# Design review: an antibody Fv against WAPL

Target, the WAPL (Wings apart-like) protein from Andropogoneae, possibly a single domain: MEAEEYGEMMESVDEVTFALDELRPAAQKRTRRASLLALRGICASAERRRVLRSQGLVQQIIDAILVLDIDDPPCAIAAGALLFVLASDVSTS

Starting Fv: VH: QVQLQQSGAELVKPGASVKLSCKASGYASTSPYSYWVKQRPGQGLEWIGEITIPRDKTNFNEKFKSKATLTVDKSSSTAYMQLSSLTSEDSAVYYCTRGIVLDYWGQGTLVTVSA VL: DIQMTQSPASLSVSVGETVTITCRASENVGKYLAWYQQKQGKSPQLLVYAVSVLADGVPSRFSGSGSGTQYSLKINSLQSEDFGSYYCQHSYTESITFGGGTKLEIK

In silico complex, binder last:
């Protein structure tokens, strides 16, 4: 793995872990929404999803969404899209 | 494979301090949250506090704010808890745990405070 | 602080019976409610989170339910490996609190 590729991989891991910290139950609705949108953006890339899965972060994203008490439609839509895309990868092995 | 490995049992005198460690490996090492839990013999579980690894932010159970100090060494994926001014009330098993939903638990470290 | 009151404190039952353990929160904790199992001499293990979501590998005879301030863990057709202690836990605020526990003993 080239140094530039490794650096980009660690940036994805860092971006996800910061976004997960922003999804704490006490987080404000606005902060939660921004974090879900950020995660959706990161997880739109199959390459980045593969990296996150190798680091065990896909399951942590799923768990974070499932614990959230979402009653805000934009957050619910973003969370649903995330769960759909992440669950689809599991079926491929 | 062991995901959270805690340091060995401690036998200490009242008034001393002890520093417990919890090394994460595998998927546990990328979790953004690290927690500590106390269990006295024959008693229930008591949350001590947490440290968020991305930001090094701590939150404590008020009961333990002056008793416990939480730190993390990101390069070794090791969390630490220091307990100060030990008394017999501090004799317990101490667990580290990680995960969004506390799905990784260490084996526990027994601390015995004996005069 | 949110208080978690668990009942019963202990229960003596036979294999094959159905058991319900309850947890009452002093305030609404929403979906931020989990259940743990601890066997004698072992670390706690997650059973249920988000009120009703089973953790990976947990048998379907376990189920969680509830809302607001009242929550339950149900074990259908109890098995010999289910004996031990059970704890509820909230994470609604920055402060985490466990219930006092329920010890499930063989009759």
């Amino acid at each position: 793995m080239e140094a530039e590729e490794y650096g980009e991989m660690m940036e994805s891991v860092d971006e996800v872990t910061f976004a997960l910290d922003e999804l704490r139950p006490a987080a404000q609705k606005r902060t939660r929404r921004a974090s879900l949108l950020a995660l959706r953006g990161i997880c739109a890339s199959a390459e980045r999803r593969r990296v996150l899965r190798s680091q065990g972060l896909v399951q942590q994203i799923i768990d974070a969404i499932l614990v959230l008490d979402i009653d805000d439609p934009p957050c619910a839509i973003a969370a649903g899209a995330l769960l759909f895309v992440l669950a689809s990868d599991v079926s491929t092995s | 494979q062991v995901q959270l490995q805690q340091s060995g049992a401690e036998l200490v005198k009242p008034g001393a301090s002890v520093k417990l460690s919890c090394k994460a490996s595998g998927y546990a090492s990328t979790s953004p949250y690290s927690y500590w839990v106390k269990q006295r013999p024959g008693q229930g579980l008591e949350w001590i506090g947490e440290i968020t690894i991305p930001r090094d932010k701590t939150n404590f159970n008020e009961k333990f704010k002056s008793k416990a100090t939480l730190t993390v060494d990101k390069s070794s994926s090791t969390a630490y808890m220091q307990l100060s001014s030990l008394t017999s009330e501090d004799s317990a098993v101490y667990y580290c745990t990680r995960g969004i939903v506390l799905d990784y638990w260490g084996q526990g470290t027994l601390v015995t405070v004996s005069a | 602080d949110i208080q978690m009151t668990q009942s019963p404190a202990s229960l003596s039952v036979s294999v094959g019976e159905t058991v319900t353990i309850t947890c009452r929160a002093s305030e609404n904790v929403g979906k931020y409610l989990a259940w743990y199992q601890q066997k004698q001499g072992k670390s706690p293990q997650l059973l249920v989170y988000a009120v009703s979501v089973l953790a990976d590998g947990v048998p379907s005879r376990f189920s969680g339910s509830g809302s607001g301030t009242q929550y339950s863990l149900k074990i259908n057709s109890l098995q010999s490996e289910d004996f031990g202690s059970y704890y509820c836990q909230h994470s609604y605020t920055e402060s985490i609190t466990f219930g006092g526990g329920t010890k499930l003993e063989i009759k």

The site is largely helical and has two parts. One runs from T17 to A26, where hydrophobic F18 and L20 sit beside charged D21, E22 and R24. The other runs from Q55 to D69 and mixes polar Q60 and acidic D63 with A64, L66 and V67. In the starting model, CDR-H2 faces the first part, CDR-H3 faces the second, and CDR-H1 and the light chain reach both.

Antibody residues carry H: or L: for the heavy or light chain, target residues have no prefix, and numbering is sequential along each chain. All structures and effects on binding described here are computed, not measured.

## 1. H:S31->D + L:Y32->F

This pair of mutations, in CDR-H1 and CDR-L1, underperforms the starting design by a wide margin in silico. Originally, H:S31 only grazes Q60, while L:Y32 rests against P25, V67, L68 and D69 and hydrogen-bonds to the D69 backbone. The candidate has no reliable modelled placement, so its contacts are unknown. The missing tyrosine hydroxyl or the added negative charge could be responsible.

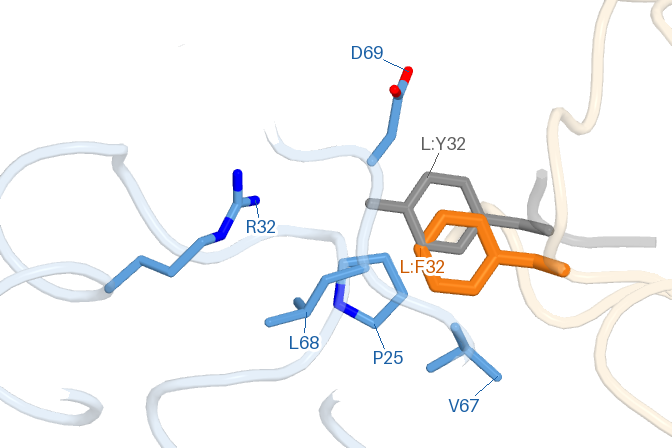
L:Y32->F beside P25, V67, L68 and D69, with the old side chain in gray, the new one in orange and target residues in blue. These views use one predicted model apiece and draw its polar contacts as dashes; the text follows the consensus of the predictions, so the two can differ.

## 2. H:P54->F + L:Y32->E

Phenylalanine in CDR-H2 with glutamate in CDR-L1 is predicted to destabilize the complex severely, and the starting design remains the current lead. The compact H:P54 lies against T17 and F18, where a large ring may not fit. Glutamate at L:32 replaces an aromatic surface with an acid near D69. Both are plausible liabilities, but no dependable pose emerges to distinguish them.

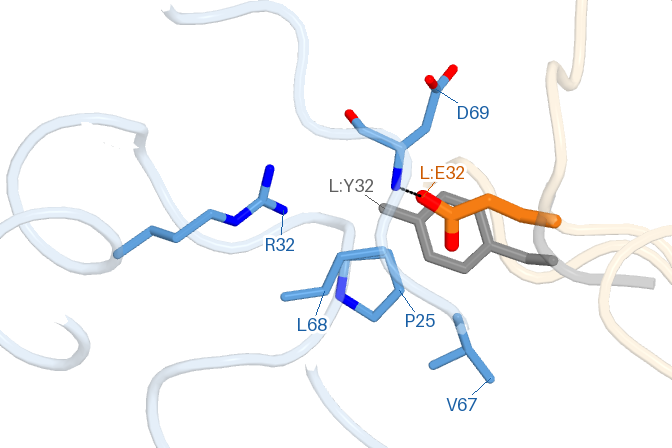
L:Y32->E with target residues P25, V67, L68 and D69.

## 3. H:Y33->F

Removing this CDR-H1 hydroxyl gives a candidate that outperforms the start in silico and becomes the current lead. Phenylalanine keeps the packing against D21 and R24 but gives up tyrosine's hydrogen bonds to the L20 and D21 backbone. The bond from L:K31 to the L68 backbone also disappears.

These losses do not explain the gain. One possibility is that the hydroxyl's bonds do not repay the cost of taking it out of water.

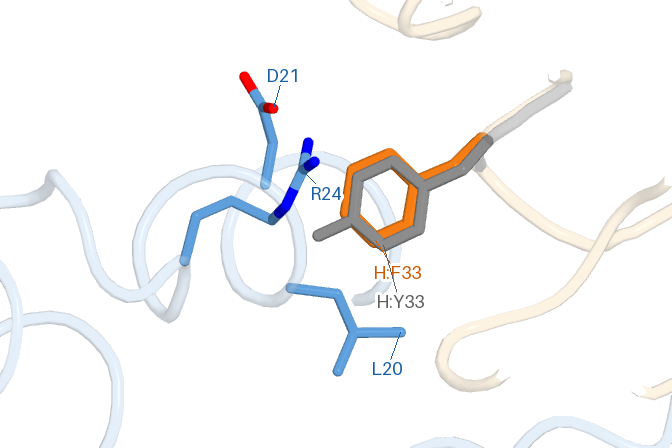
H:Y33->F next to L20, D21 and R24 of the target.

## 4. H:T52->N + L:G30->K

With asparagine in CDR-H2 and lysine in CDR-L1, the candidate heavily underperforms the current lead in silico. H:T52 normally touches D21, and L:G30 only just reaches D69, but their replacements cannot be placed with confidence. Asparagine lacks threonine's branched shape, and replacing glycine may strain the light-chain loop. Any attraction between lysine and D69 appears insufficient to compensate.

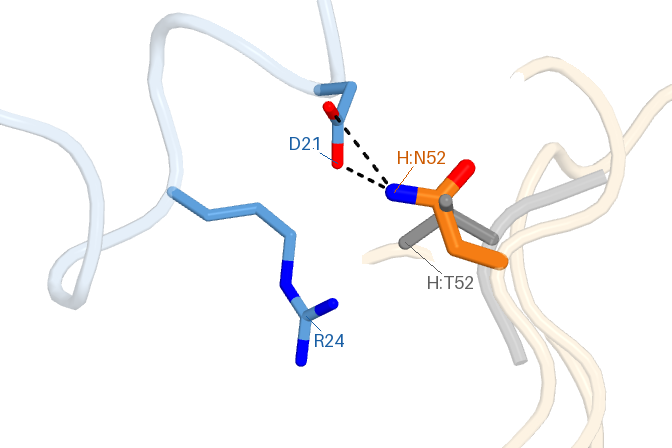
H:T52->N near target residues D21 and R24.

## 5. H:T30->Q + H:E50->L

Together, these CDR-H1 and CDR-H2 mutations are predicted to destabilize the complex. H:Q30 lies against Q55 and L57 but lacks threonine's hydrogen bond to the Q55 backbone. H:L50 forfeits the salt bridge to R24 and finds no lasting contact in its place.

Elsewhere, H:S31 loses a hydrogen bond to Q60, and H:K57 comes close to the similarly charged R24. New contacts from H:T52 to R24 and from L:Y32 to R32 do not rescue the candidate. The lost polar interactions are a likely cause, though neither mutation is tested alone.

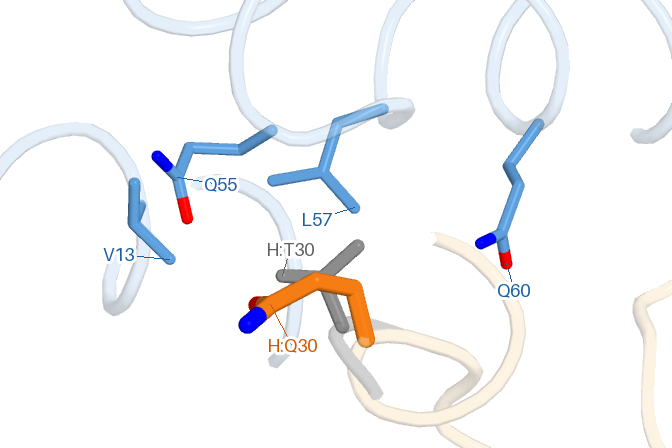
H:T30->Q among target residues Q55, L57 and Q60.

## 6. H:P54->V

Valine at this CDR-H2 position underperforms the current lead in silico. Proline touches both T17 and F18, whereas valine here reaches only T17. H:T30 gains packing against Q55 and H:K74 forms a salt bridge with D14, so the result suggests that contact with F18 is worth more than those additions.

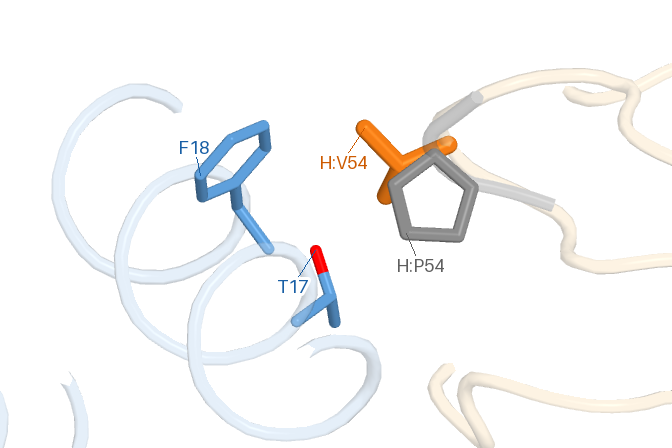
H:P54->V beside target residues T17 and F18.

## 7. H:F33->G + H:P54->L

A large destabilization is predicted when glycine enters CDR-H1 and leucine enters CDR-H2. Glycine removes the ring that covers D21 and R24 and makes the loop more flexible, while leucine asks for more room beside T17 and F18. No trustworthy arrangement of the complex results. Losing the ring is a reasonable suspect, but this pair does not isolate it.

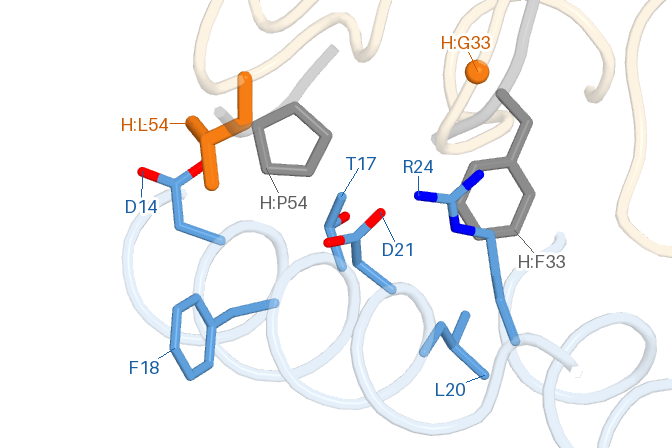
H:F33->G + H:P54->L with T17, F18, L20, D21 and R24 of the target.

## 8. H:T52->I + H:I100->Y

Enlarging these CDR-H2 and CDR-H3 side chains is predicted to stabilize the complex, and both mutations join H:F33 in the current lead. H:I52 touches D21 just as threonine does. H:Y100 retains isoleucine's contacts with L20, D63 and A64 and exchanges packing against Q60 for packing against R24.

H:F33 now reaches L20 and H:T30 lies against Q55. In return, H:R55 loses its packing with E22, and L:Y32 loses L68 and its bond to the D69 backbone. The longer aromatic side chain may bridge the two parts of the site better, although H:I52 could share the credit.

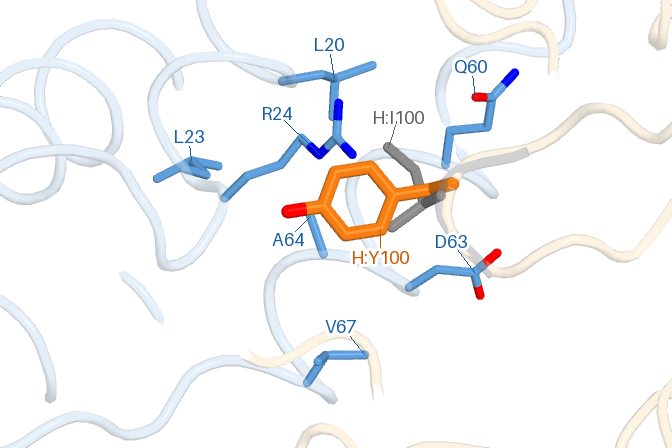
H:I100->Y surrounded by target residues L20, R24, Q60, D63 and A64.

## 9. L:Y49->H + L:Y92->L

This light-chain pair outperforms the current lead in silico, and both mutations are carried forward. In the framework, L:H49 stays against D63 but loses tyrosine's hydrogen bond to it and its contact with L66. In CDR-L3, position L:92 merely brushes P25 before and after.

H:T30 gains contact with L57, while H:V101 leaves D63 and L:K31 loses both D69 and a bond to the L66 backbone. Histidine may suit the neighboring acid, but the contacts offer no clear account of the improvement.

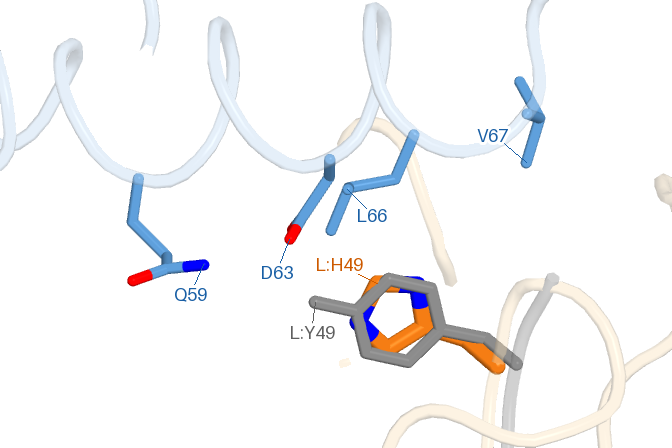
L:Y49->H alongside Q59, D63, L66 and V67 of the target.

## 10. H:P32->V + H:D103->F

The candidate with valine in CDR-H1 and phenylalanine in CDR-H3 underperforms sharply in silico. H:P32 sits against T17 and L20, whereas valine touches Q60 instead. H:F103 removes an acid from beside D63 but makes no consistent target contact.

H:Y27 loses Q55 and G56, and H:T30 trades L57 for G56. H:R55 gains T17 and H:Y100 gains V67. The changes along CDR-H1 suggest that proline holds this loop in shape, though a structural role for H:D103 is also possible.

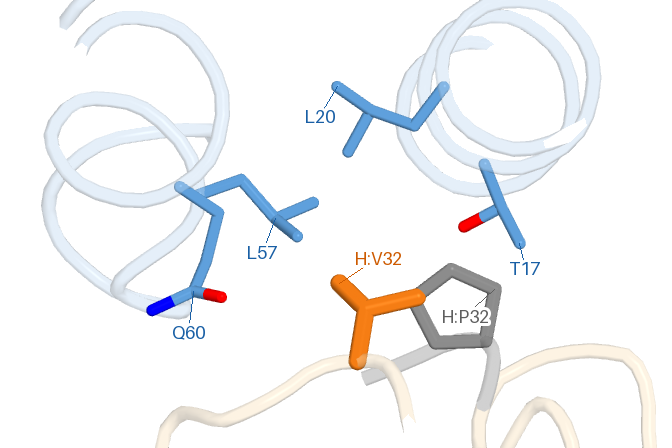
H:P32->V with target residues T17, L20, L57 and Q60.

## 11. H:S31->T

Adding a methyl group at this CDR-H1 position is predicted to destabilize the complex. Serine hydrogen-bonds to Q60, while threonine only rests against it, and new packing between H:R55 and D21 does not make up the difference. Threonine still has a hydroxyl, so its branching may prevent the orientation that the bond needs.

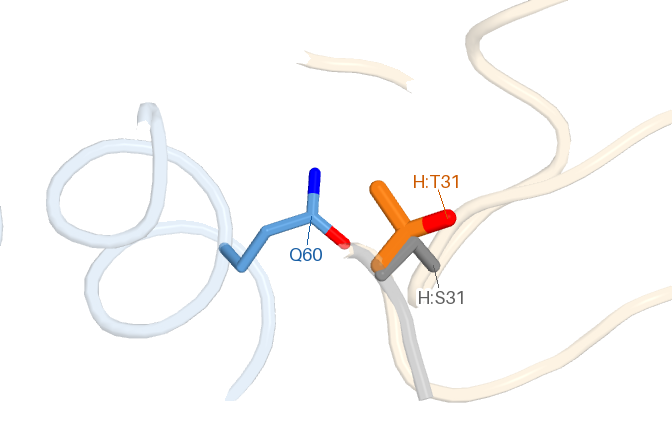
H:S31->T next to the target's Q60.

## 12. H:P54->V

Applied to the updated lead, this valine mutation performs about equally in silico, and proline is retained. Valine now preserves contact with both T17 and F18. H:F33 loses L20, while H:P32 and H:D103 gain contacts with Q60 and H:R55 gains packing with D21. The contrast with candidate 6 suggests that valine is tolerated when its surroundings let it reach F18.

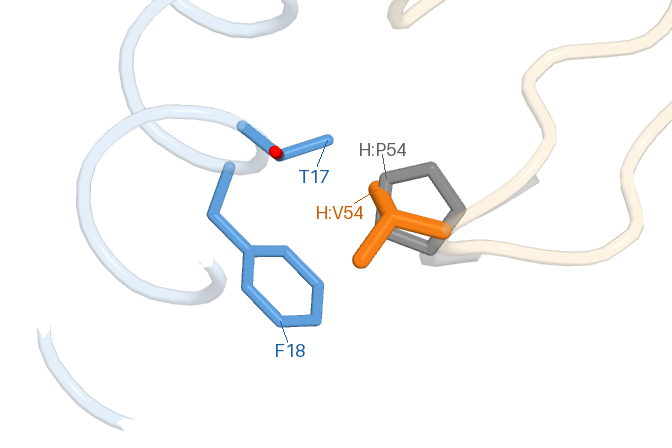
H:P54->V shown with T17 and F18 of the target.

## 13. L:E94->K

Reversing this CDR-L3 charge is predicted to destabilize the complex greatly. Glutamate lies against A26, but lysine has no stable partner. The heavy chain is affected too, as H:T30 loses L57, H:P32 loses L20 and H:P54 loses F18. H:V101 regains D63, and L:K31 regains its bond to the L66 backbone.

L:E94 has no modelled salt bridge to lose. Lysine may instead be repelled by the loop carrying R24, shifting the Fv as a whole.

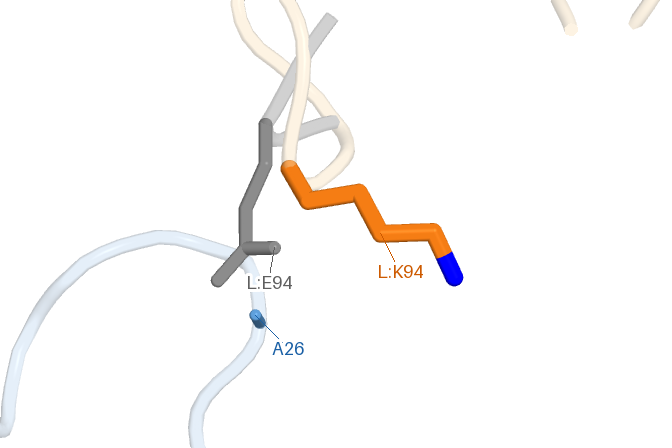
L:E94->K beside the target's A26.

## 14. H:S31->P

Proline underperforms serine in silico at this CDR-H1 position. It touches Q60 but has no hydroxyl to bond with it, and new bonds from L:K31 to the L66 and L68 backbone do not offset the change. Since threonine loses the same interaction, the hydrogen bond to Q60 is the likeliest reason that serine is favored.

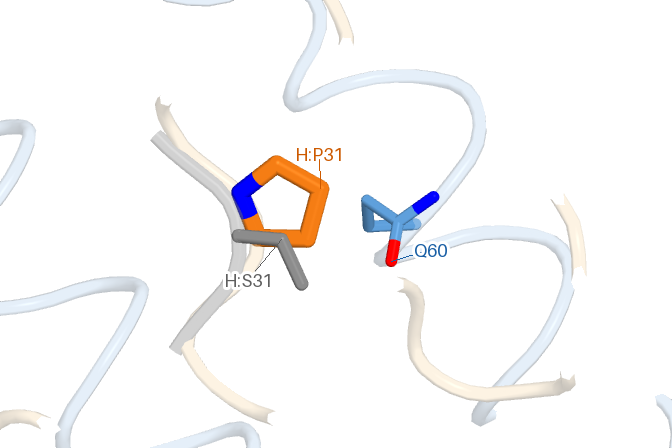
H:S31->P with target residue Q60.

## 15. H:P32->A + H:Y100->D

Alanine in CDR-H1 combined with aspartate in CDR-H3 drastically underperforms in silico. In the current lead, H:Y100 contacts L20, R24, D63 and A64, hydrogen-bonds to the L23 backbone, and bonds to Q60 through its own backbone. Aspartate would remove most of that surface and bring a negative charge near D63. Alanine may also loosen the loop over T17 and L20. The candidate's pose is too uncertain to check either idea.

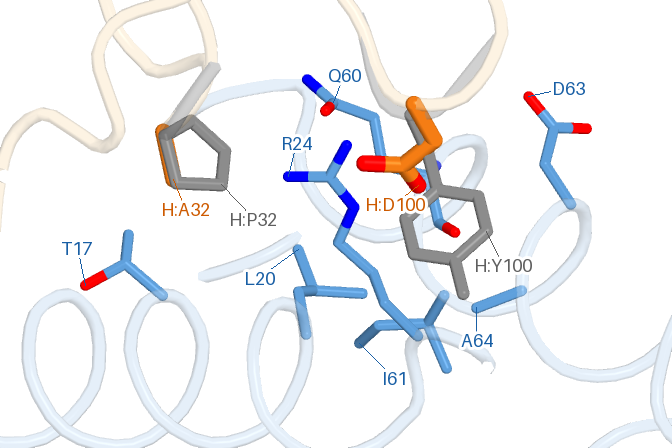
H:P32->A + H:Y100->D laid onto the earlier design's pose, with target residues T17, L20, R24, Q60, D63 and A64.

## 16. H:E50->Q + H:Y100->I

Neutralizing the CDR-H2 glutamate while restoring isoleucine in CDR-H3 is predicted to be strongly destabilizing. No credible pose is obtained. Glutamine cannot form the salt bridge with R24, and isoleucine lacks the ring that reaches the same arginine, so the pair may weaken two holds on one residue. Candidate 5 keeps a pose without either feature, however, so this explanation is incomplete.

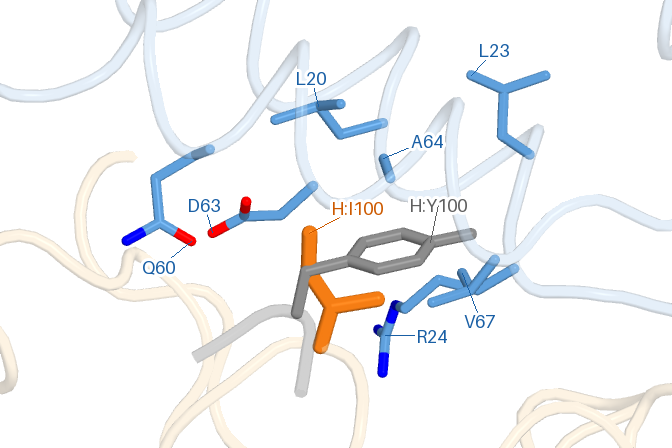
H:Y100->I among target residues L20, L23, R24, Q60, D63 and A64.

## 17. H:P54->L + H:Y100->I

Paired with leucine in CDR-H2, the same reversion underperforms in silico, and the current lead stands. H:L54 keeps T17 and F18. H:I100 contacts L20, Q60, D63 and A64 and retains the backbone bond to Q60, but loses R24 and the bond to L23. H:F33 also loses L20, while H:R55 gains packing with D21.

The missing tyrosine contacts plausibly explain the decline. Because both mutations are compatible with a pose here, H:F33->G and H:E50->Q become stronger suspects in candidates 7 and 16.

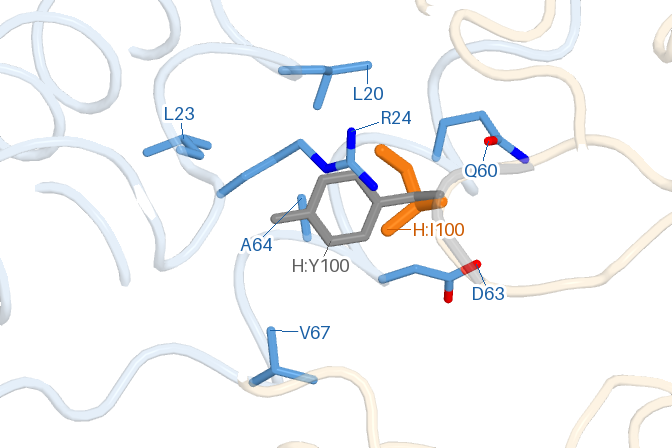
H:Y100->I with L20, L23, R24, Q60, D63 and A64 of the target.

## The final design

Candidate 9 is the best overall, carrying H:Y33->F + H:T52->I + H:I100->Y + L:Y49->H + L:Y92->L. It far outperforms the starting design in silico, although confidence in its predicted interface is moderate.

Final Fv: VH: QVQLQQSGAELVKPGASVKLSCKASGYASTSPFSYWVKQRPGQGLEWIGEIIIPRDKTNFNEKFKSKATLTVDKSSSTAYMQLSSLTSEDSAVYYCTRGYVLDYWGQGTLVTVSA VL: DIQMTQSPASLSVSVGETVTITCRASENVGKYLAWYQQKQGKSPQLLVHAVSVLADGVPSRFSGSGSGTQYSLKINSLQSEDFGSYYCQHSLTESITFGGGTKLEIK

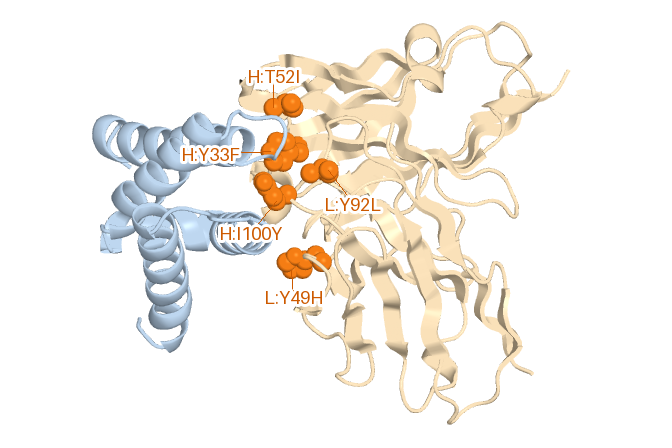
The whole final complex, with the target in pale blue, the Fv in pale orange and side chains that differ from the start as orange spheres.

## What this target wants from a binder

The predictions favor aromatic packing around L20 and R24. Phenylalanine is preferred to tyrosine at H:33, the only gain traced to a single mutation. Tyrosine at H:100, introduced with isoleucine at H:52, spans from that patch to D63 and A64. Complementary charges flank these rings, with H:E50 pairing with R24 and the unvaried H:R55 with D21 and E22.

Around this center, the models favor compact side chains: threonine at H:30 for the Q55 backbone, serine at H:31 for Q60, and proline at H:32 over T17 and L20. Position H:54 appears to need contact with both T17 and F18, which proline supplies more consistently than valine. On the light chain, the favored design keeps L:Y32 against P25 and V67 and L:E94 beside A26, with L:H49 and L:L92 supported only as a pair.

The clearest changes to avoid are lysine at L:94 and threonine or proline at H:31. Evidence from paired mutations also argues against removing the rings at H:33 and H:100, neutralizing H:E50, or replacing H:P32 or L:Y32.